The starting design is a 125-residue nanobody that sits against a patch of strands and loops on its target, the yippee-like protein At3g55890 from Camellia sinensis. All structures and outcomes here come from computational prediction, and none has been confirmed by experiment.

Target: MWDGREMLYPDTLMVTFNQTTAAHFFLCCQCSTLLVLVKDLMHLIPDIMINAGIFQNVVNVDVAGEAHYRAEDANVVTDVNCKGCRKLLGWKFVFVPVQTKEVQTGRFLLHLKKLLRWDINDEPVENA

Starting design: QVQLVESGGGSVQAGGSLRLSCAASGRTSGLPIMAWFRQAPGKERENVAVIVRSNGLTYYAESVKGRFTISRDNAKNTVYLQMNSLKPEDTAVYYCAAVRVDDPNDPNSVTETYWGQGTQVTVSS

Numbering runs sequentially along each chain, without an antibody scheme. Binder I33, F37, V50 and V99 gather around target F95, while binder P32, I33 and V52 lie against target Y69. CDR2 follows the target from E66 to A74, and CDR3 reaches target V58, V61, K92, T105 and F108. Each candidate is made from the parent, the best design so far, and compared with it.

The first candidate combines I33T and N55L. Binder I33 rests on target Y69, V76 and F95, and binder N55 hydrogen-bonds to the backbone of target Y69. With both in place, the binder is predicted to underperform the parent by a wide margin. No reliable pose emerges. Threonine's hydroxyl may suit that greasy patch poorly, but the two effects cannot be separated.

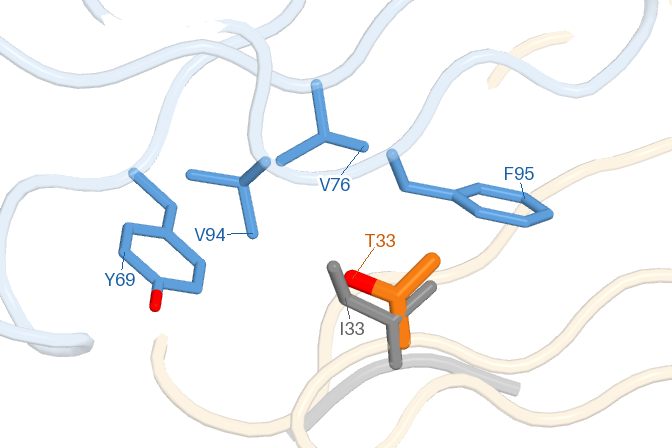
I33T beside target Y69, V76, V94 and F95, with the old side chain gray, the new one orange and target residues blue. Only one of the repeated predictions is pictured each time, with dashes for its possible hydrogen bonds; a bond that most other predictions lack is treated as absent in the text.

Next, the binder is altered by V52R and N105L. Binder V52 lies against target Y69 and V76, while binder N105 has no lasting contact. The modelled grip loosens sharply, and the binder's placement becomes uncertain. A long, charged arginine plausibly fits badly where a small valine sat, though the leucine may contribute.

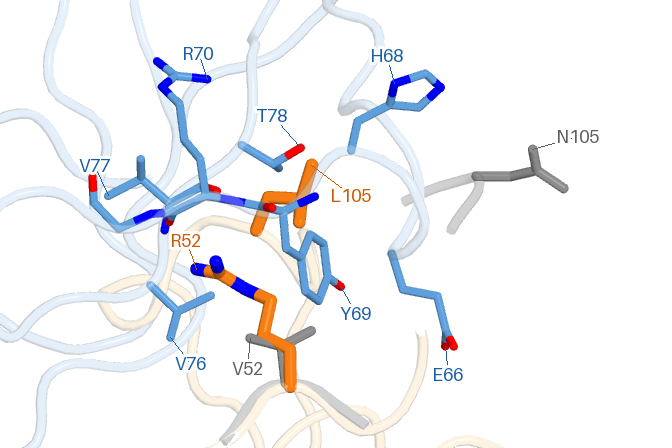
V52R and N105L laid onto the parent's pose, near target E66, H68 to A71 and V76 to T78.

N55S shortens the residue bonded to the target's Y69 backbone, and T113A trims one that only grazes target F95. Predicted affinity after this pair stands below the parent's. Neither new side chain keeps a steady contact, and it is unclear which substitution carries the cost.

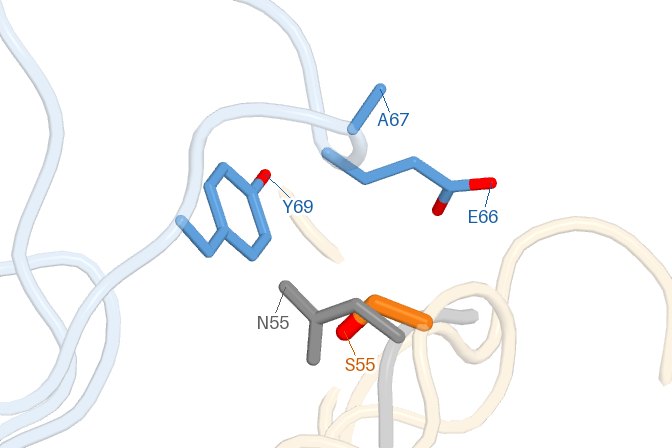
N55S with target E66, A67 and Y69.

I33L rearranges the branching of the side chain on target Y69, V76 and F95. It comes with S54N, replacing a serine that lies against target E66 and bonds to its backbone. With these in place, the binder underperforms the parent in the prediction, and the pose shifts. L33 touches target V76, V94 and F95 but leaves Y69, while N54 hydrogen-bonds to E66. Binder D102 gains a salt bridge to target K92, and binder P107 loses target V61, K92 and F108. The new contacts apparently fail to repay the old.

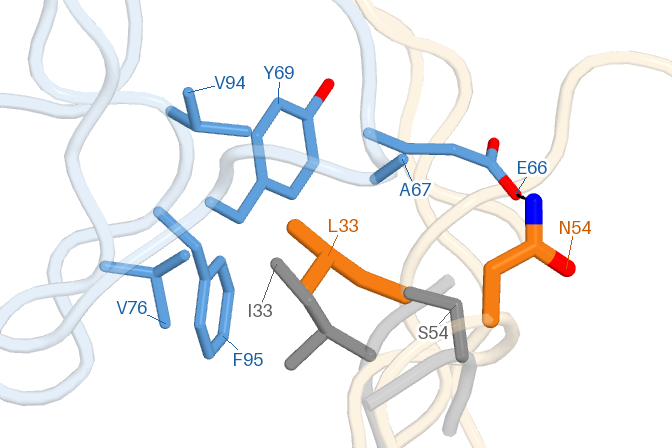
I33L and S54N among target E66, A67, Y69, V76, V94 and F95.

V52Y and S54Y put aromatic rings in place of the valine on target Y69 and V76 and the serine on target E66. The computed grip is much loosened, and no dependable pose is found. Two large rings may be more than this closely fitted part of CDR2 can hold.

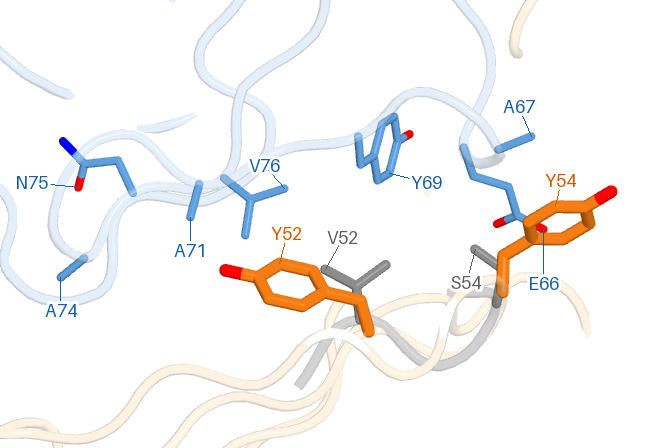
V52Y and S54Y with target E66, A67, Y69, A71 and A74 to V76.

N55V and N108D replace binder asparagines that hydrogen-bond to the target backbone, at Y69 and V58 respectively. Expected affinity stands about level with the parent's, which is retained. V55 leans on target A67, and D108 has no steady partner. Binder P107 loses its contacts, while binder V101 meets target V94 and binder D102 pairs with target K92. Either the hydrogen bonds matter little or the new contacts compensate.

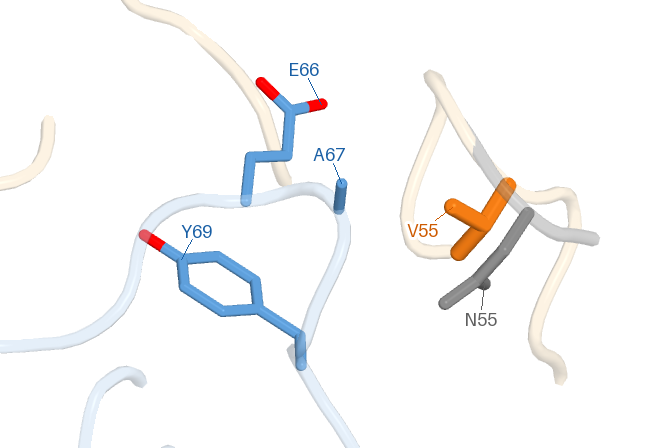
N55V beside target E66, A67 and Y69.

V101L lengthens a CDR3 side chain that just brushes target Y69 and V94. With it in place, the binder is predicted to fall far short of the parent. No convincing pose remains, and this substitution alone is responsible. A light contact need not mean spare room, and leucine may crowd the target or disturb the loop.

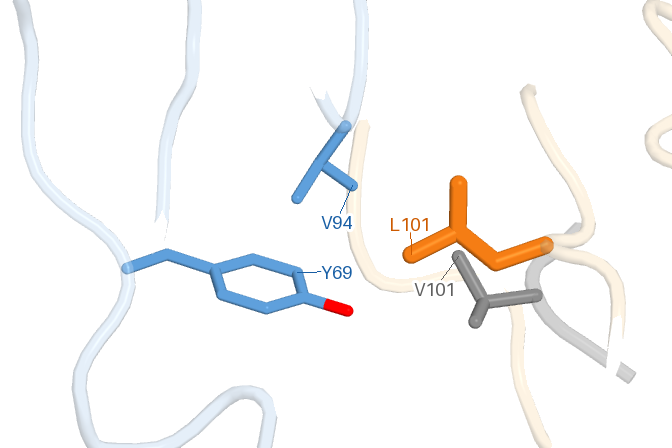
V101L laid onto the parent's pose, near target Y69 and V94.

I33M changes the residue on target Y69, V76 and F95, and N105L again changes one with no regular partner. The modelled grip is greatly weakened, leaving the pose unresolved. Flexible methionine may fill the site less well than isoleucine, but N105L has not been tried alone and could also be the cause.

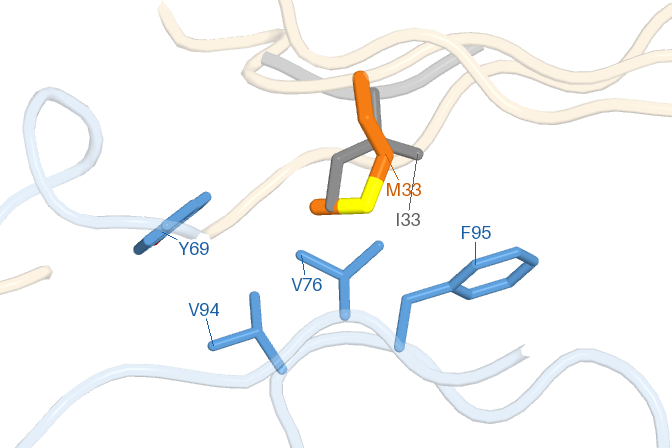
I33M against target Y69, V76, V94 and F95.

N55P removes the amide that bonds to the target's Y69 backbone. Predicted affinity is roughly level with that of the parent, which stays. Proline only skims target E66, A67 and Y69, and binder T111 loses target T105. The hydrogen bond therefore looks dispensable, since proline has no donor to replace it.

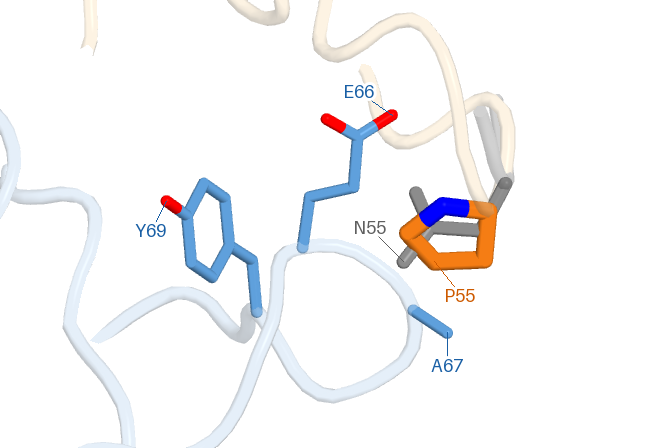
N55P near target E66, A67 and Y69.

S54G strips away the serine side chain on target E66, and N105Y enlarges a binder residue with no steady contact. With both in place, the binder is predicted to outperform the parent, and it becomes the new parent. G54 touches E66 only lightly, while Y105 hydrogen-bonds to target D62. Binder V101, D102 and P104 engage target V94, K92 and V63 respectively, as binder P107 lets go. Tyrosine's reach or glycine's backbone freedom could explain the gain.

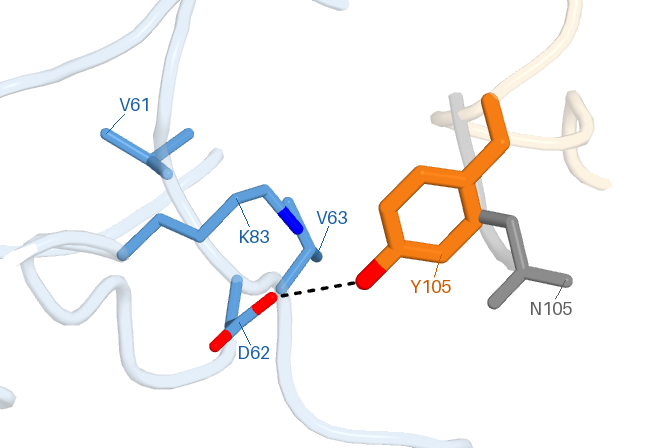
N105Y with target V61, D62, V63 and K83.

I33V takes one carbon from the side chain resting on target Y69, V76 and F95. The computed grip is thereby loosened a great deal. Valine keeps Y69 and F95 but loses V76. Binder A35 meets target F95, and binder P107 re-engages as V101, D102 and P104 withdraw. Given the earlier threonine, leucine and methionine candidates, this site seems to need both the length and the shape of isoleucine.

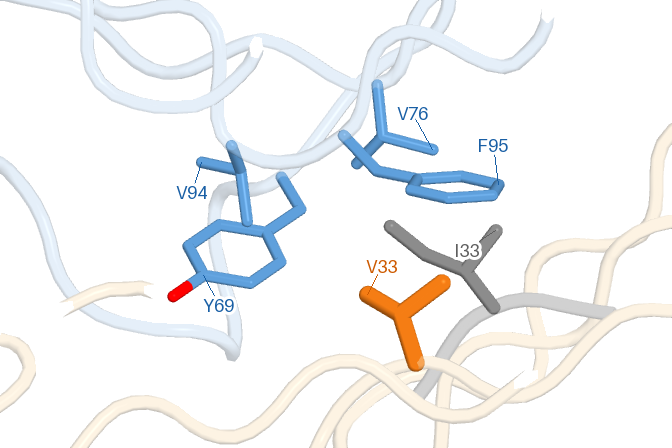
I33V among target Y69, V76, V94 and F95.

V110A shrinks a binder residue with no lasting contact, and T111I replaces the threonine lying on target T105. Predicted affinity after the pair stands above the parent's, and both are carried forward. A110 stays clear of the target, and I111 still rests on T105, perhaps covering it better with its larger nonpolar surface. Binder I33 adds target V94, and binder P107 regains target V61 and K92, while binder V101, D102 and P104 disengage. This comparison alone cannot divide the credit.

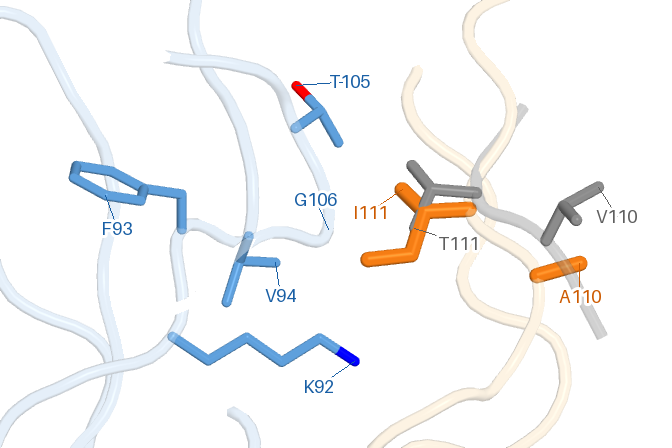
T111I and V110A near target K92, F93, V94, T105 and G106.

A110Q puts a longer, polar side chain at a binder position that makes no steady contact. With it in place, the binder about matches the parent in the prediction, so alanine is kept. Glutamine finds no partner either, which suggests this side chain contributes little to the interface.

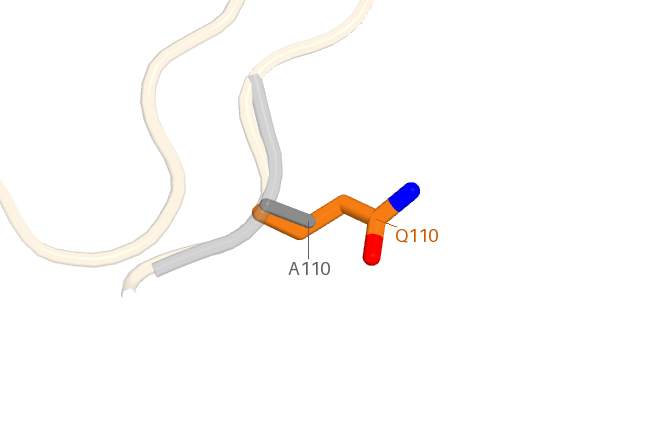
A110Q, with no target residue close enough to be drawn.

The binder is then altered by D106T, where the aspartate grazes target V63 and K92, and by I111V, on target T105. Its modelled grip loosens. T106 brushes only K92, V111 still sits on T105, and binder N108 picks up target N57. The cost may come from losing a negative charge near the lysine, from a smaller side chain at 111, or from both.

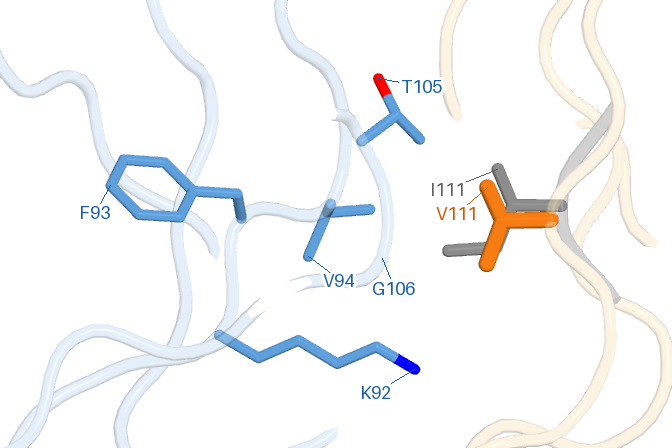
I111V with target K92, F93, V94, T105 and G106.

Y59L replaces the binder tyrosine that lies on target D73 and A74. Expected affinity stands above the parent's, and this candidate takes over as parent. Leucine rests on target A71, which binder L57 also touches. The gain belongs to this single substitution, probably because a compact aliphatic side chain fits the small alanine better than the ring fitted its own neighbors.

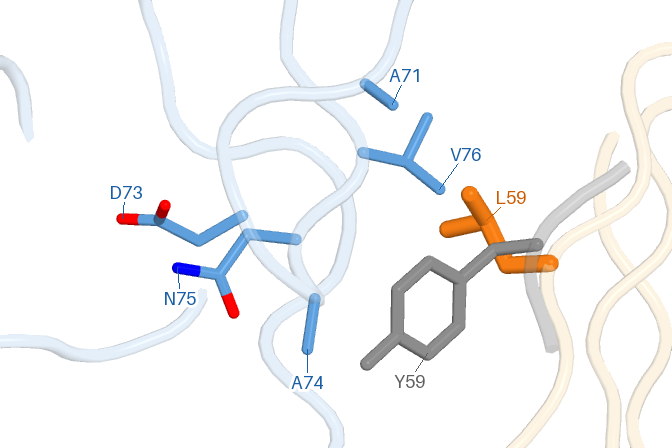
Y59L beside target A71, D73, A74, N75 and V76.

N55G removes a side chain that, in the current parent, touches target A67 and bonds to the backbone of target A67 and Y69. With glycine in place, the binder is predicted to roughly match the parent, which keeps its asparagine. G55 holds no steady contact. As with proline, the bonds seem expendable, perhaps because water can satisfy the same groups.

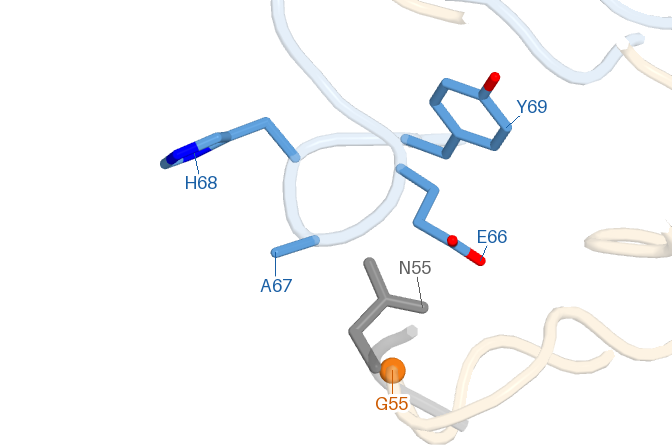
N55G near target E66, A67, H68 and Y69.

Another candidate pairs N55G, which gives up those contacts with target A67 and Y69, with I111T, which restores the original threonine on target T105. The computed grip is loosened. G55 again has no partner, T111 merely skims target V94 and T105, and binder A35 loses target F95. Since N55G alone makes little difference, the loss points to I111T and supports a larger hydrophobic residue there.

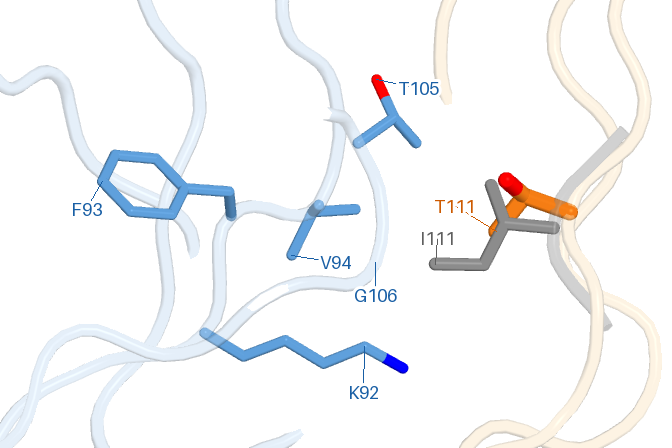
I111T with target K92, F93, V94, T105 and G106.

G54D changes the glycine whose backbone now bonds to target E66, and L57Y changes the leucine on target R70 and A71. Predicted affinity stands below the parent's. D54 brings its negative charge close to that of E66, Y57 keeps only A71, and binder N55 no longer leans on target A67. Repulsion is a likely cause, though the tyrosine may share the blame.

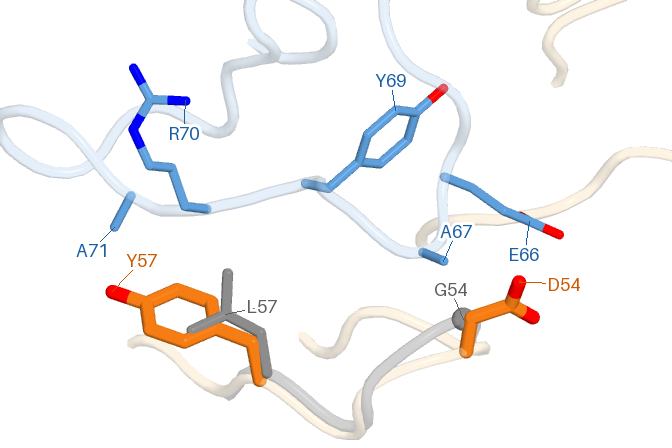
G54D and L57Y among target E66, A67, Y69, R70 and A71.

The best design overall carries S54G, Y59L, N105Y, V110A and T111I. It is predicted to bind far better than the starting design, and its interface is modelled with confidence.

Final design: QVQLVESGGGSVQAGGSLRLSCAASGRTSGLPIMAWFRQAPGKERENVAVIVRGNGLTLYAESVKGRFTISRDNAKNTVYLQMNSLKPEDTAVYYCAAVRVDDPYDPNSAIETYWGQGTQVTVSS

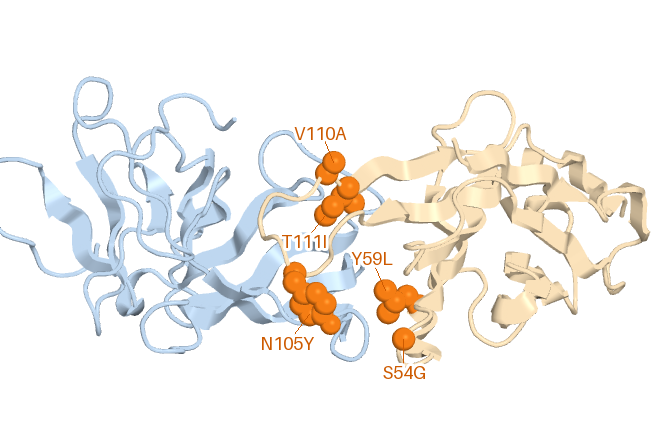
The final complex, with the target pale blue, the binder pale orange and side chains that differ from the start as orange spheres.

The predictions favor a closely fitted hydrophobic center on target Y69, V76, V94 and F95. Binder position 33 does best with isoleucine, supported by P32, A35, F37, V50, V52 and V99, with framework F37 and N47 covering target P97. Around this center, the favored side chains are aliphatic: leucines at binder 57 and 59 against target A71, and isoleucine at binder 111 against target T105.

Near target E66, the best model has a salt bridge from binder R53 and a backbone hydrogen bond from binder G54. Binder P107 covers target V61 and F108 and bonds to K92, while binder N108 bonds to the backbone of target V58. Binder Y105 arrives in a favorable pair, but its bond to target D62 is not among the final contacts, so its role is uncertain. Binder position 110 appears tolerant, and 55 can lose its hydrogen bonds at little predicted cost.

The clearest things to avoid are shortening binder I33 and lengthening binder V101 to leucine. On the weaker evidence of paired substitutions, the predictions also disfavor bulky residues at binder 52, an acid facing target E66, and a smaller side chain at binder 111.